The target was thioredoxin from Encephalitozoon.

Target sequence: MPIVVRDCSGMSTGEISAKVREIGKPVLLKFSSEGCAPCEDLKEKLGQYQTDLEVNVLELRRTRTSSYADLWDKFDITAFPTIVLVDKDLEEIRSTDEINGKTLSRIIGSNIKKFEELINGHRNLFKQGCSQ

Starting minibinder sequence: GIFLPGEDEQEWPERMNARFRALLDAGQLDAAERFIEEVRREGPKHYQSPLMFERWRELLRKARQ

Computed backbone of the complex, before any changes:
Amino acid sequence: MPIVVRDCSGMSTGEISAKVREIGKPVLLKFSSEGCAPCEDLKEKLGQYQTDLEVNVLELRRTRTSSYADLWDKFDITAFPTIVLVDKDLEEIRSTDEINGKTLSRIIGSNIKKFEELINGHRNLFKQGCSQ
Amino acid sequence: GIFLPGEDEQEWPERMNARFRALLDAGQLDAAERFIEEVRREGPKHYQSPLMFERWRELLRKARQ
Repeated sequence: MPIVVRDCSGMSTGEISAKVREIGKPVLLKFSSEGCAPCEDLKEKLGQYQTDLEVNVLELRRTRTSSYADLWDKFDITAFPTIVLVDKDLEEIRSTDEINGKTLSRIIGSNIKKFEELINGHRNLFKQGCSQ
Repeated sequence: GIFLPGEDEQEWPERMNARFRALLDAGQLDAAERFIEEVRREGPKHYQSPLMFERWRELLRKARQ
């Protein structure tokens, strides 16, 4: 199934936090901007990506009228696009692959293989479905 | 150096931010300001983000207050 990206333009930090709590499971926050070529490249790659995982992505897009500076500060966002995995309390989830010793972290840029590594490294967080 | 051969679009900004934060956390504010300009001048242009410099300058401004 394709990745579903939800546009959260115009939402405050409090509204975003409430939405994540309503979802009740970890989400990906996608920090992006208008006029950002690598953001558009990642958007197209995500739109073509197929997975057996149920991934919730909230897009926080900078525009002339939308800014997320408090979340950029909280997550130390330094570039667009950046994808961060967060829990229901908006705290970043990071883990180490115990077999390979690799730290699973956020994604910066348009590298779809790093995105795949992130979601597969946290498969237990994304397998949760209504049917089971 | 400002750029290591083989660094990608994620590795380079992460390393630059780590160096900036280390200077800031050490209270070396003039060195942090010089570092911003060095990165802007000498860093790979296709990896540079205007957001990175915006955030760094804001953090530096707050630290000086």

Every structure and binding outcome here was computed, and none was checked by experiment.

## E54F and R55L

At first look, E54F with R55L seemed to hurt predicted binding badly. In the starting design, our reference, these neighbors in the binder's third helix formed salt bridges, Glu54 with the target's Arg62 and Arg55 with its Asp73. Hydrophobic side chains cannot make those pairs, and the mutant could not be placed reliably. We could not tell which substitution cost more.

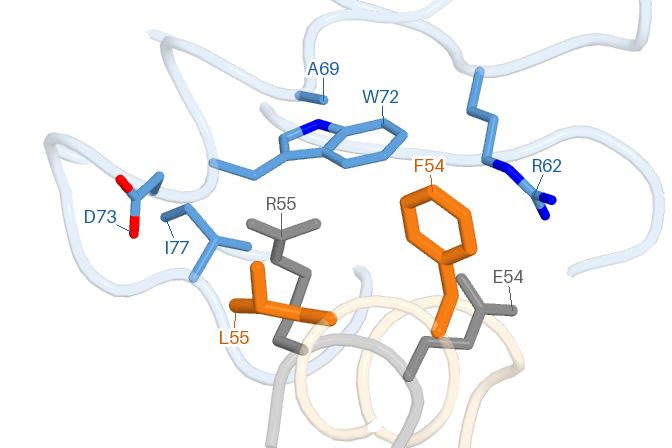
E54F and R55L near target Arg62, Trp72 and Asp73, with old side chains in gray, new ones in orange and target residues in blue. In every panel, a dashed line is a polar contact in that particular model; the text follows the consensus of the predictions, so the two can differ.

## L51K

Under L51K, predicted binding was much worse. Leu51, also in the third helix, had nestled against the target's Trp72, Ile77, Thr78, Ala79 and Phe80. Lysine gave no dependable complex, probably because burying a charge in this largely nonpolar patch is costly.

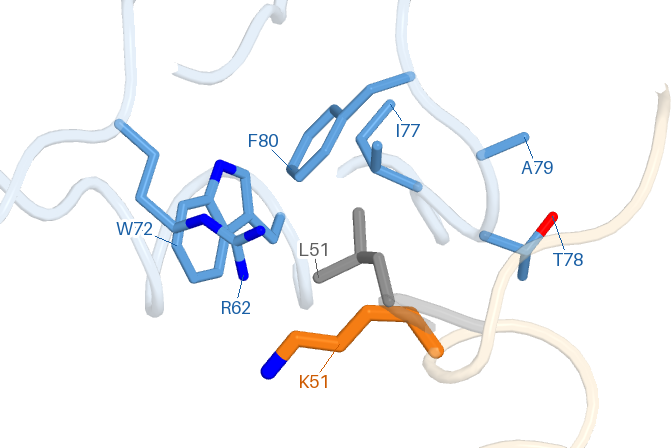
L51K beside target Trp72, Ile77 and Phe80.

## Q10W

The Q10W mutant performed worse than the reference in the prediction. Gln10, in the binder's first helix, had hydrogen-bonded to the backbone of target Arg106 and Ile108 while resting against Ile107, Ile108 and Lys114. Tryptophan left the binding position uncertain. Its bulky ring likely could not reproduce the bonds of a slim amide.

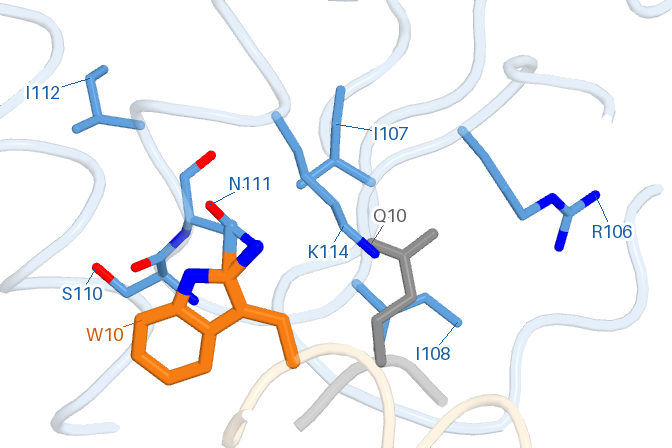
Q10W with target Arg106, Ile107, Ile108 and Lys114.

## D8E

As computed, D8E appeared to compromise binding. Asp8, in a binder loop, had formed a salt bridge with the target's Lys114. Glutamate keeps the charge and adds just one carbon, yet no trustworthy arrangement emerged. The contacts did not explain this, though side-chain length may matter here.

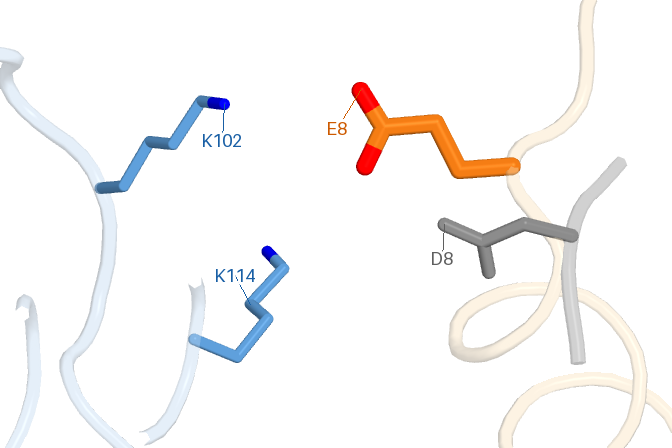
D8E with target Lys102 and Lys114.

## Q10W and W56F

Introduced together, Q10W and W56F were a major setback for predicted binding. Gln10's backbone bonds were again at stake, while Trp56, in the binder's third helix, had no regular contact with the target. The complex was left unresolved. The drop exceeded that of Q10W alone, so Trp56 may help support the binder's own fold.

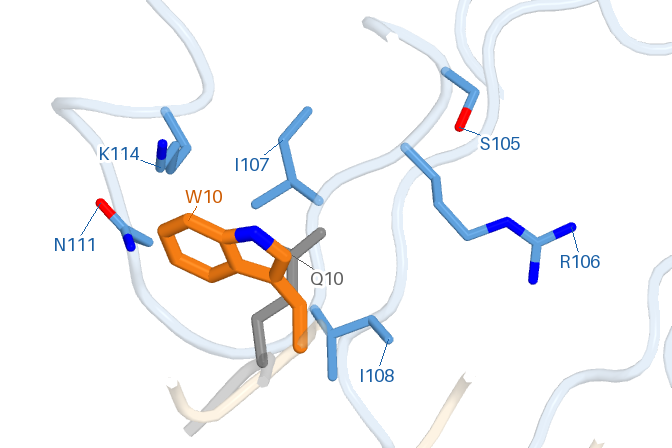
Q10W with target Arg106, Ile108 and Lys114.

## D8S and R55W

According to the model, D8S with R55W sharply decreased binding. Both removed a charge that had been paired with the target, Asp8 with Lys114 and Arg55 with Asp73. The mutant found no convincing fit, plausibly for want of those salt bridges, but their shares could not be separated.

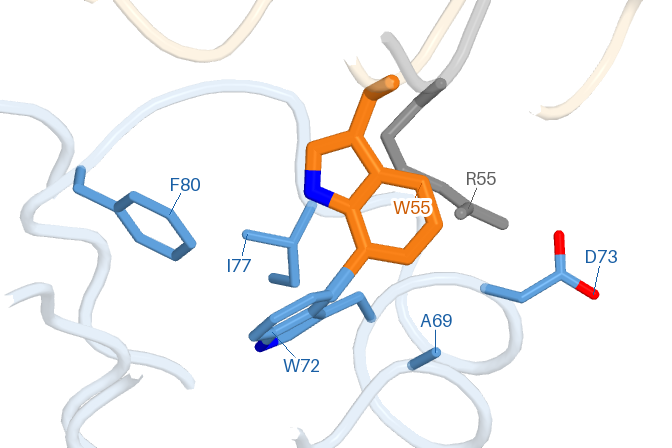
R55W near target Trp72, Asp73 and Ile77.

## D8K

On a quick pass, D8K seemed to hurt predicted binding. It put a positive charge where the binder's Asp8 had paired with target Lys114, and the docking was unreliable. Repulsion is a tempting explanation, but glutamate had also fallen short, which suggested a preference for aspartate's particular shape as well as its charge.

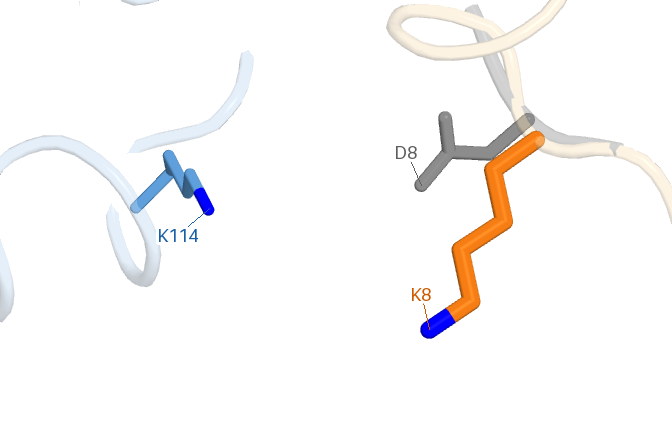
D8K with target Lys114.

## Q10W and E14Y

With Q10W and E14Y, modelled binding was far worse. The binder's Gln10 and Glu14, a helical turn apart, had both touched the target's Ile108. No clear binding mode survived. Since this was worse than Q10W alone, a second large ring may have crowded the same loop.

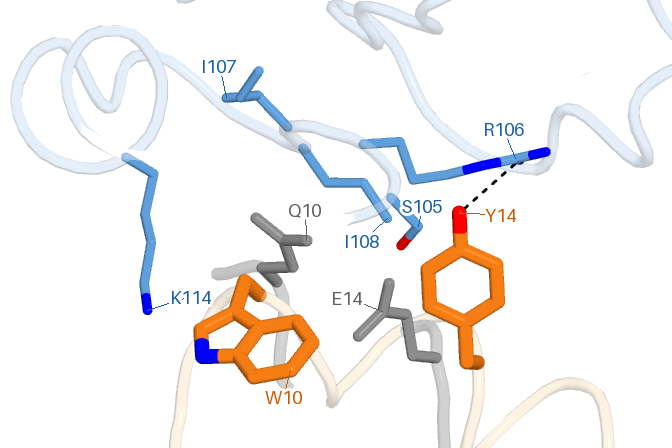
Q10W and E14Y beside target Arg106, Ile107 and Ile108.

## P13N

Against the target, the P13N mutant was predicted to perform better than the reference. Pro13, in the binder's first helix, had made no lasting target contact. Asparagine hydrogen-bonded to the target's Thr78 and leaned on Ile108, and the binder's Arg55 gained contact with target Trp72. A small amide apparently suited this gap between two target loops, and removing proline may also have steadied the helix. This mutant became the reference.

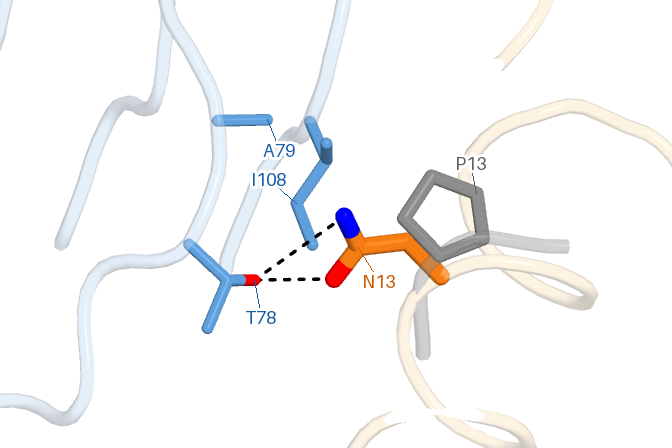
P13N with target Thr78, Ala79 and Ile108.

## L51T

In the calculations, L51T appeared to compromise binding severely. Threonine is shorter and more polar than leucine, and it yielded no credible complex. It probably covered too little of the target patch running from Trp72 to Phe80.

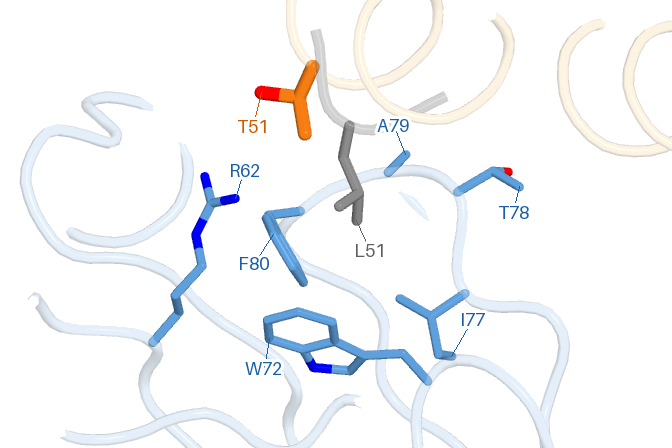
L51T facing target Trp72, Ile77 and Phe80.

## Q10F and E14D

Brought into this binder, Q10F and E14D were a large setback for expected binding. Phenylalanine cannot make Gln10's hydrogen bonds to the target backbone, and aspartate has less reach than Glu14 had toward target Ile108. The binder's placement was too uncertain to show which mattered.

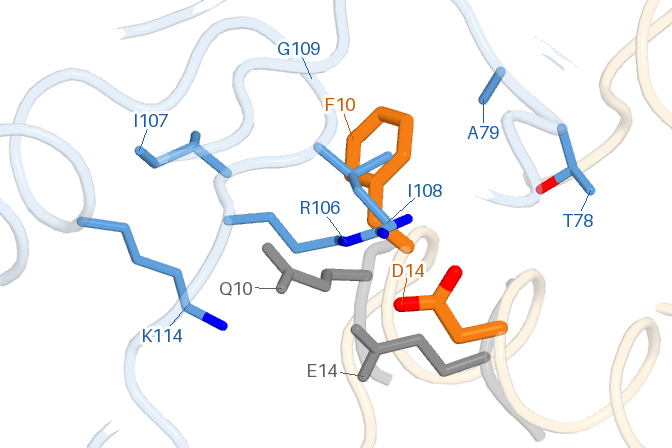
Q10F and E14D near target Arg106, Ile108 and Lys114.

## R55Y

According to the structural model, R55Y decreased binding. In the reference, Arg55 lay against the target's Trp72, formed a salt bridge with Asp73 and hydrogen-bonded to the backbone of Ile77. Tyrosine instead touched Asp73, Asp76 and Thr78, with a hydrogen bond to Asp76. Those new contacts apparently could not replace a positive charge beside an acidic surface.

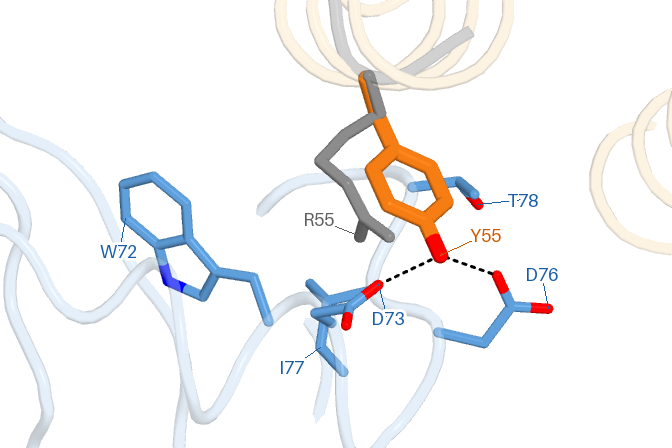
R55Y with target Trp72, Asp73, Asp76 and Thr78.

## N13K and S49L

At a glance, N13K with S49L seemed to do heavy damage to predicted binding. Lys13 lost asparagine's bond to target Thr78 and only grazed Ile108. Ser49, in a binder loop, had bonded to Thr78's backbone and touched Ala79, whereas leucine made no consistent contact. The binder's Glu11 gained a salt bridge with target Lys102, but that seemingly did not offset two lost bonds to Thr78.

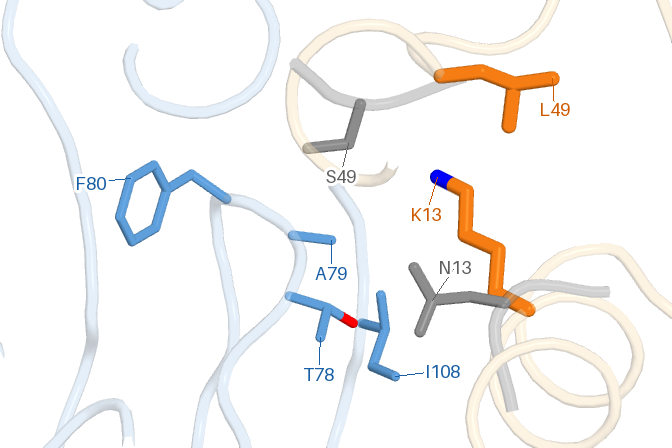
N13K and S49L around target Thr78, Ala79 and Ile108.

## L51F and K62R

Under L51F and K62R, computed binding was better. Phe51 met the same target residues as leucine had, Trp72, Ile77, Thr78, Ala79 and Phe80, and its ring may have filled that patch more fully. Farther along the third helix, Lys62 had not engaged the target steadily, but the binder's new Arg62 formed a salt bridge with target Asp73. The binder's Ser49 lost contact with target Ala79. Either substitution could have supplied the gain, and both were carried into the new reference.

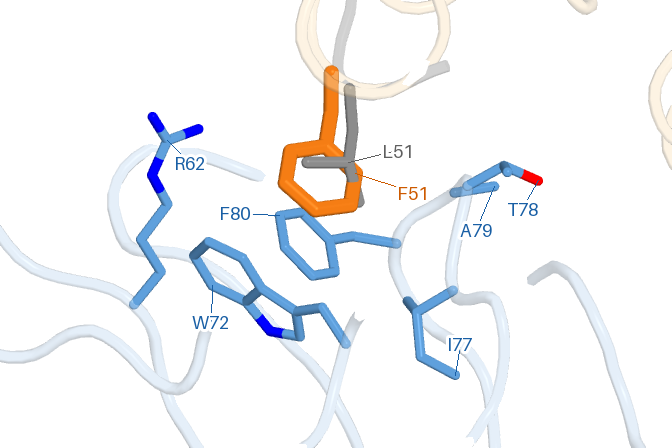
L51F with target Trp72, Ile77, Ala79 and Phe80.

## L59R

The L59R mutant performed on par with the reference in the prediction. Leu59, in the third helix, had only brushed target Asp73, while arginine formed a salt bridge with Asp76. However, the binder's Asn17 moved its hydrogen bond from Asp76 to Thr78, and the binder's Gln10 and Glu14 lost touch with target Lys114 and Ile108, respectively. Gains and losses seemed to cancel, and Leu59 stayed.

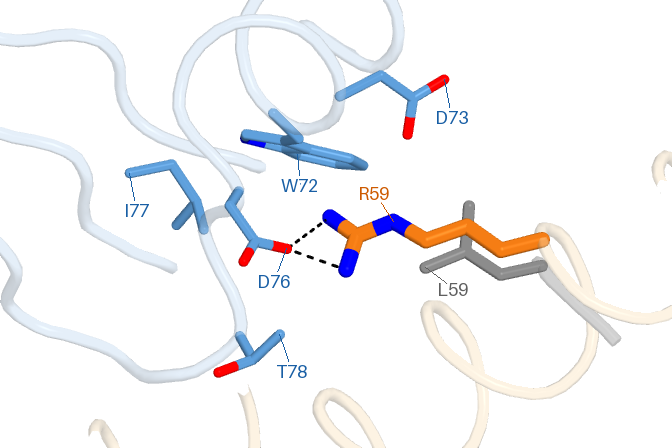
L59R near target Asp73, Asp76 and Thr78.

## E11S

As modelled, E11S appeared to be neutral. Neither glutamate nor serine at this first-helix position held a contact with the target, which probably explained the indifference. The reference kept Glu11.

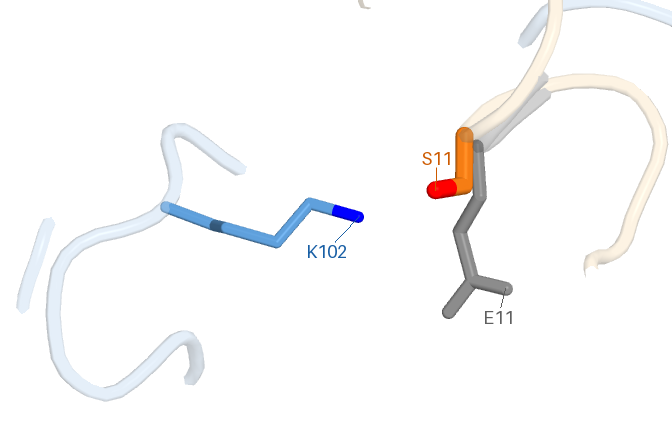
E11S with target Lys102.

## E14Q

Introduced into this binder, E14Q was a neutral change for predicted binding. Glutamine rested on the target's Ile108 just as glutamate had, suggesting that this contact depended on shape more than charge. The substitution was not carried forward.

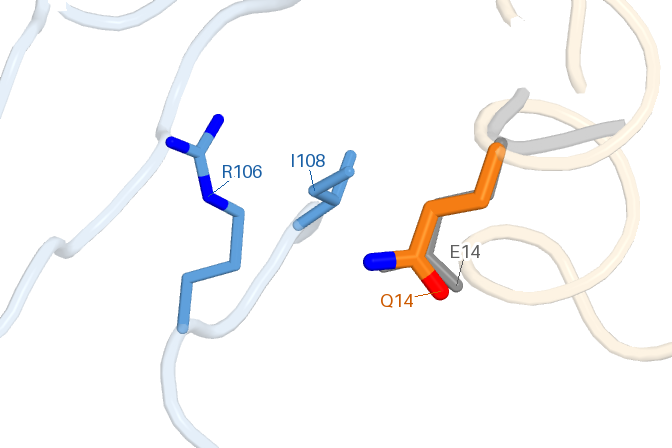
E14Q beside target Arg106 and Ile108.

## Q10F and E14M

By the model's estimate, Q10F with E14M decreased binding. Met14 kept the contact with target Ile108. Phe10 touched Arg106 and Ile108 but made neither of glutamine's backbone bonds, and the binder's Asn13 lost its bond to target Thr78. Nonpolar contact seemed a poor trade for hydrogen bonds, although neither substitution was tested alone.

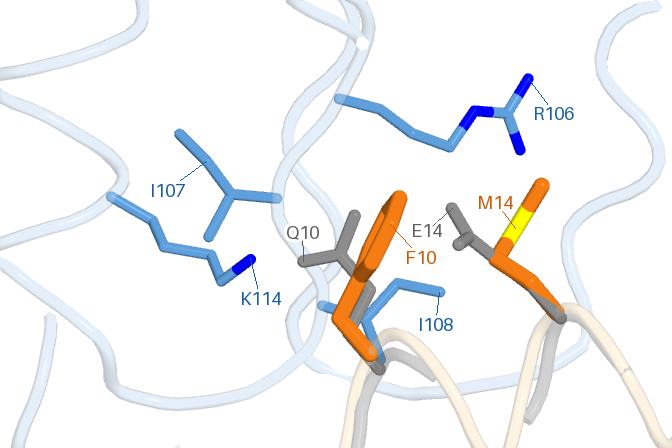
Q10F and E14M with target Arg106, Ile107 and Ile108.

## F51N

A quick pass on F51N suggested great harm to predicted binding. Asparagine hydrogen-bonded to the target's Arg62 but, of the patch that phenylalanine had covered, retained only Phe80. The binder's Ser49 and Arg55 picked up contacts with target Ala79 and Thr78, respectively, while its Asn13 lost the bond to Thr78. As with lysine and threonine, a polar side chain seemed ill suited to this spot.

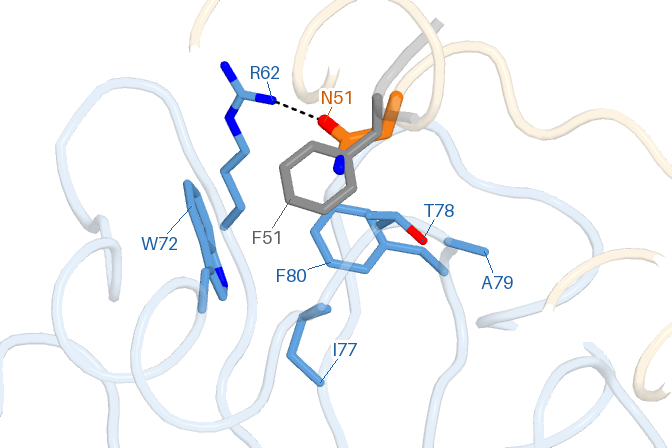
F51N with target Arg62, Trp72 and Phe80.

## The design and its target

The best design carried P13N, L51F and K62R. Its interface was modelled with confidence, and it was predicted to bind far better than the starting design.

Final sequence: GIFLPGEDEQEWNERMNARFRALLDAGQLDAAERFIEEVRREGPKHYQSPFMFERWRELLRRARQ

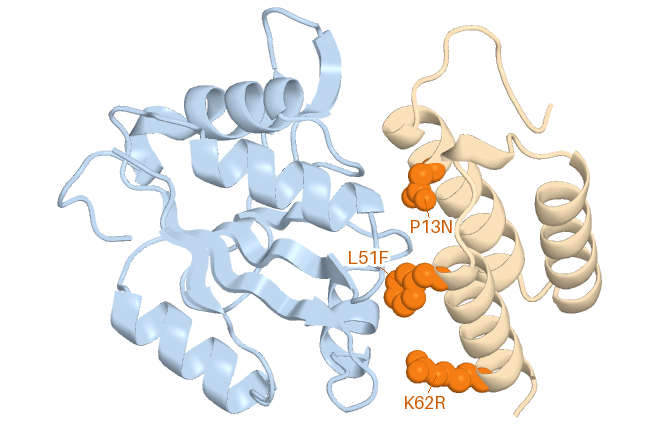
The final complex, with the target in pale blue, the binder in pale orange and the side chains that differ from the start as orange spheres.

So what did this target want? The predictions favored a large hydrophobic side chain, leucine or phenylalanine, at binder position 51, against the target's Trp72 and its Ile77 to Phe80 loop. They also favored amides in the first helix, with Gln10 bonding to the backbone of target Arg106 and Ile108, and Asn13 bonding to Thr78.

Around these, the favored design matched the target's charges. Binder Asp8 paired with target Lys114, binder Glu54 with target Arg62, and binder Arg55 and Arg62 with target Asp73. It also kept three binder residues that were never varied, Asn17 and Arg21 at target Asp76, and Met52, whose backbone bonded to that of Thr78.

There was some freedom, since serine at binder position 11, glutamine at 14 and arginine at 59 each made little predicted difference. The predictions argued against polar or charged side chains at 51, aromatic rings at 10 or 55, and replacing Asp8, even with glutamate.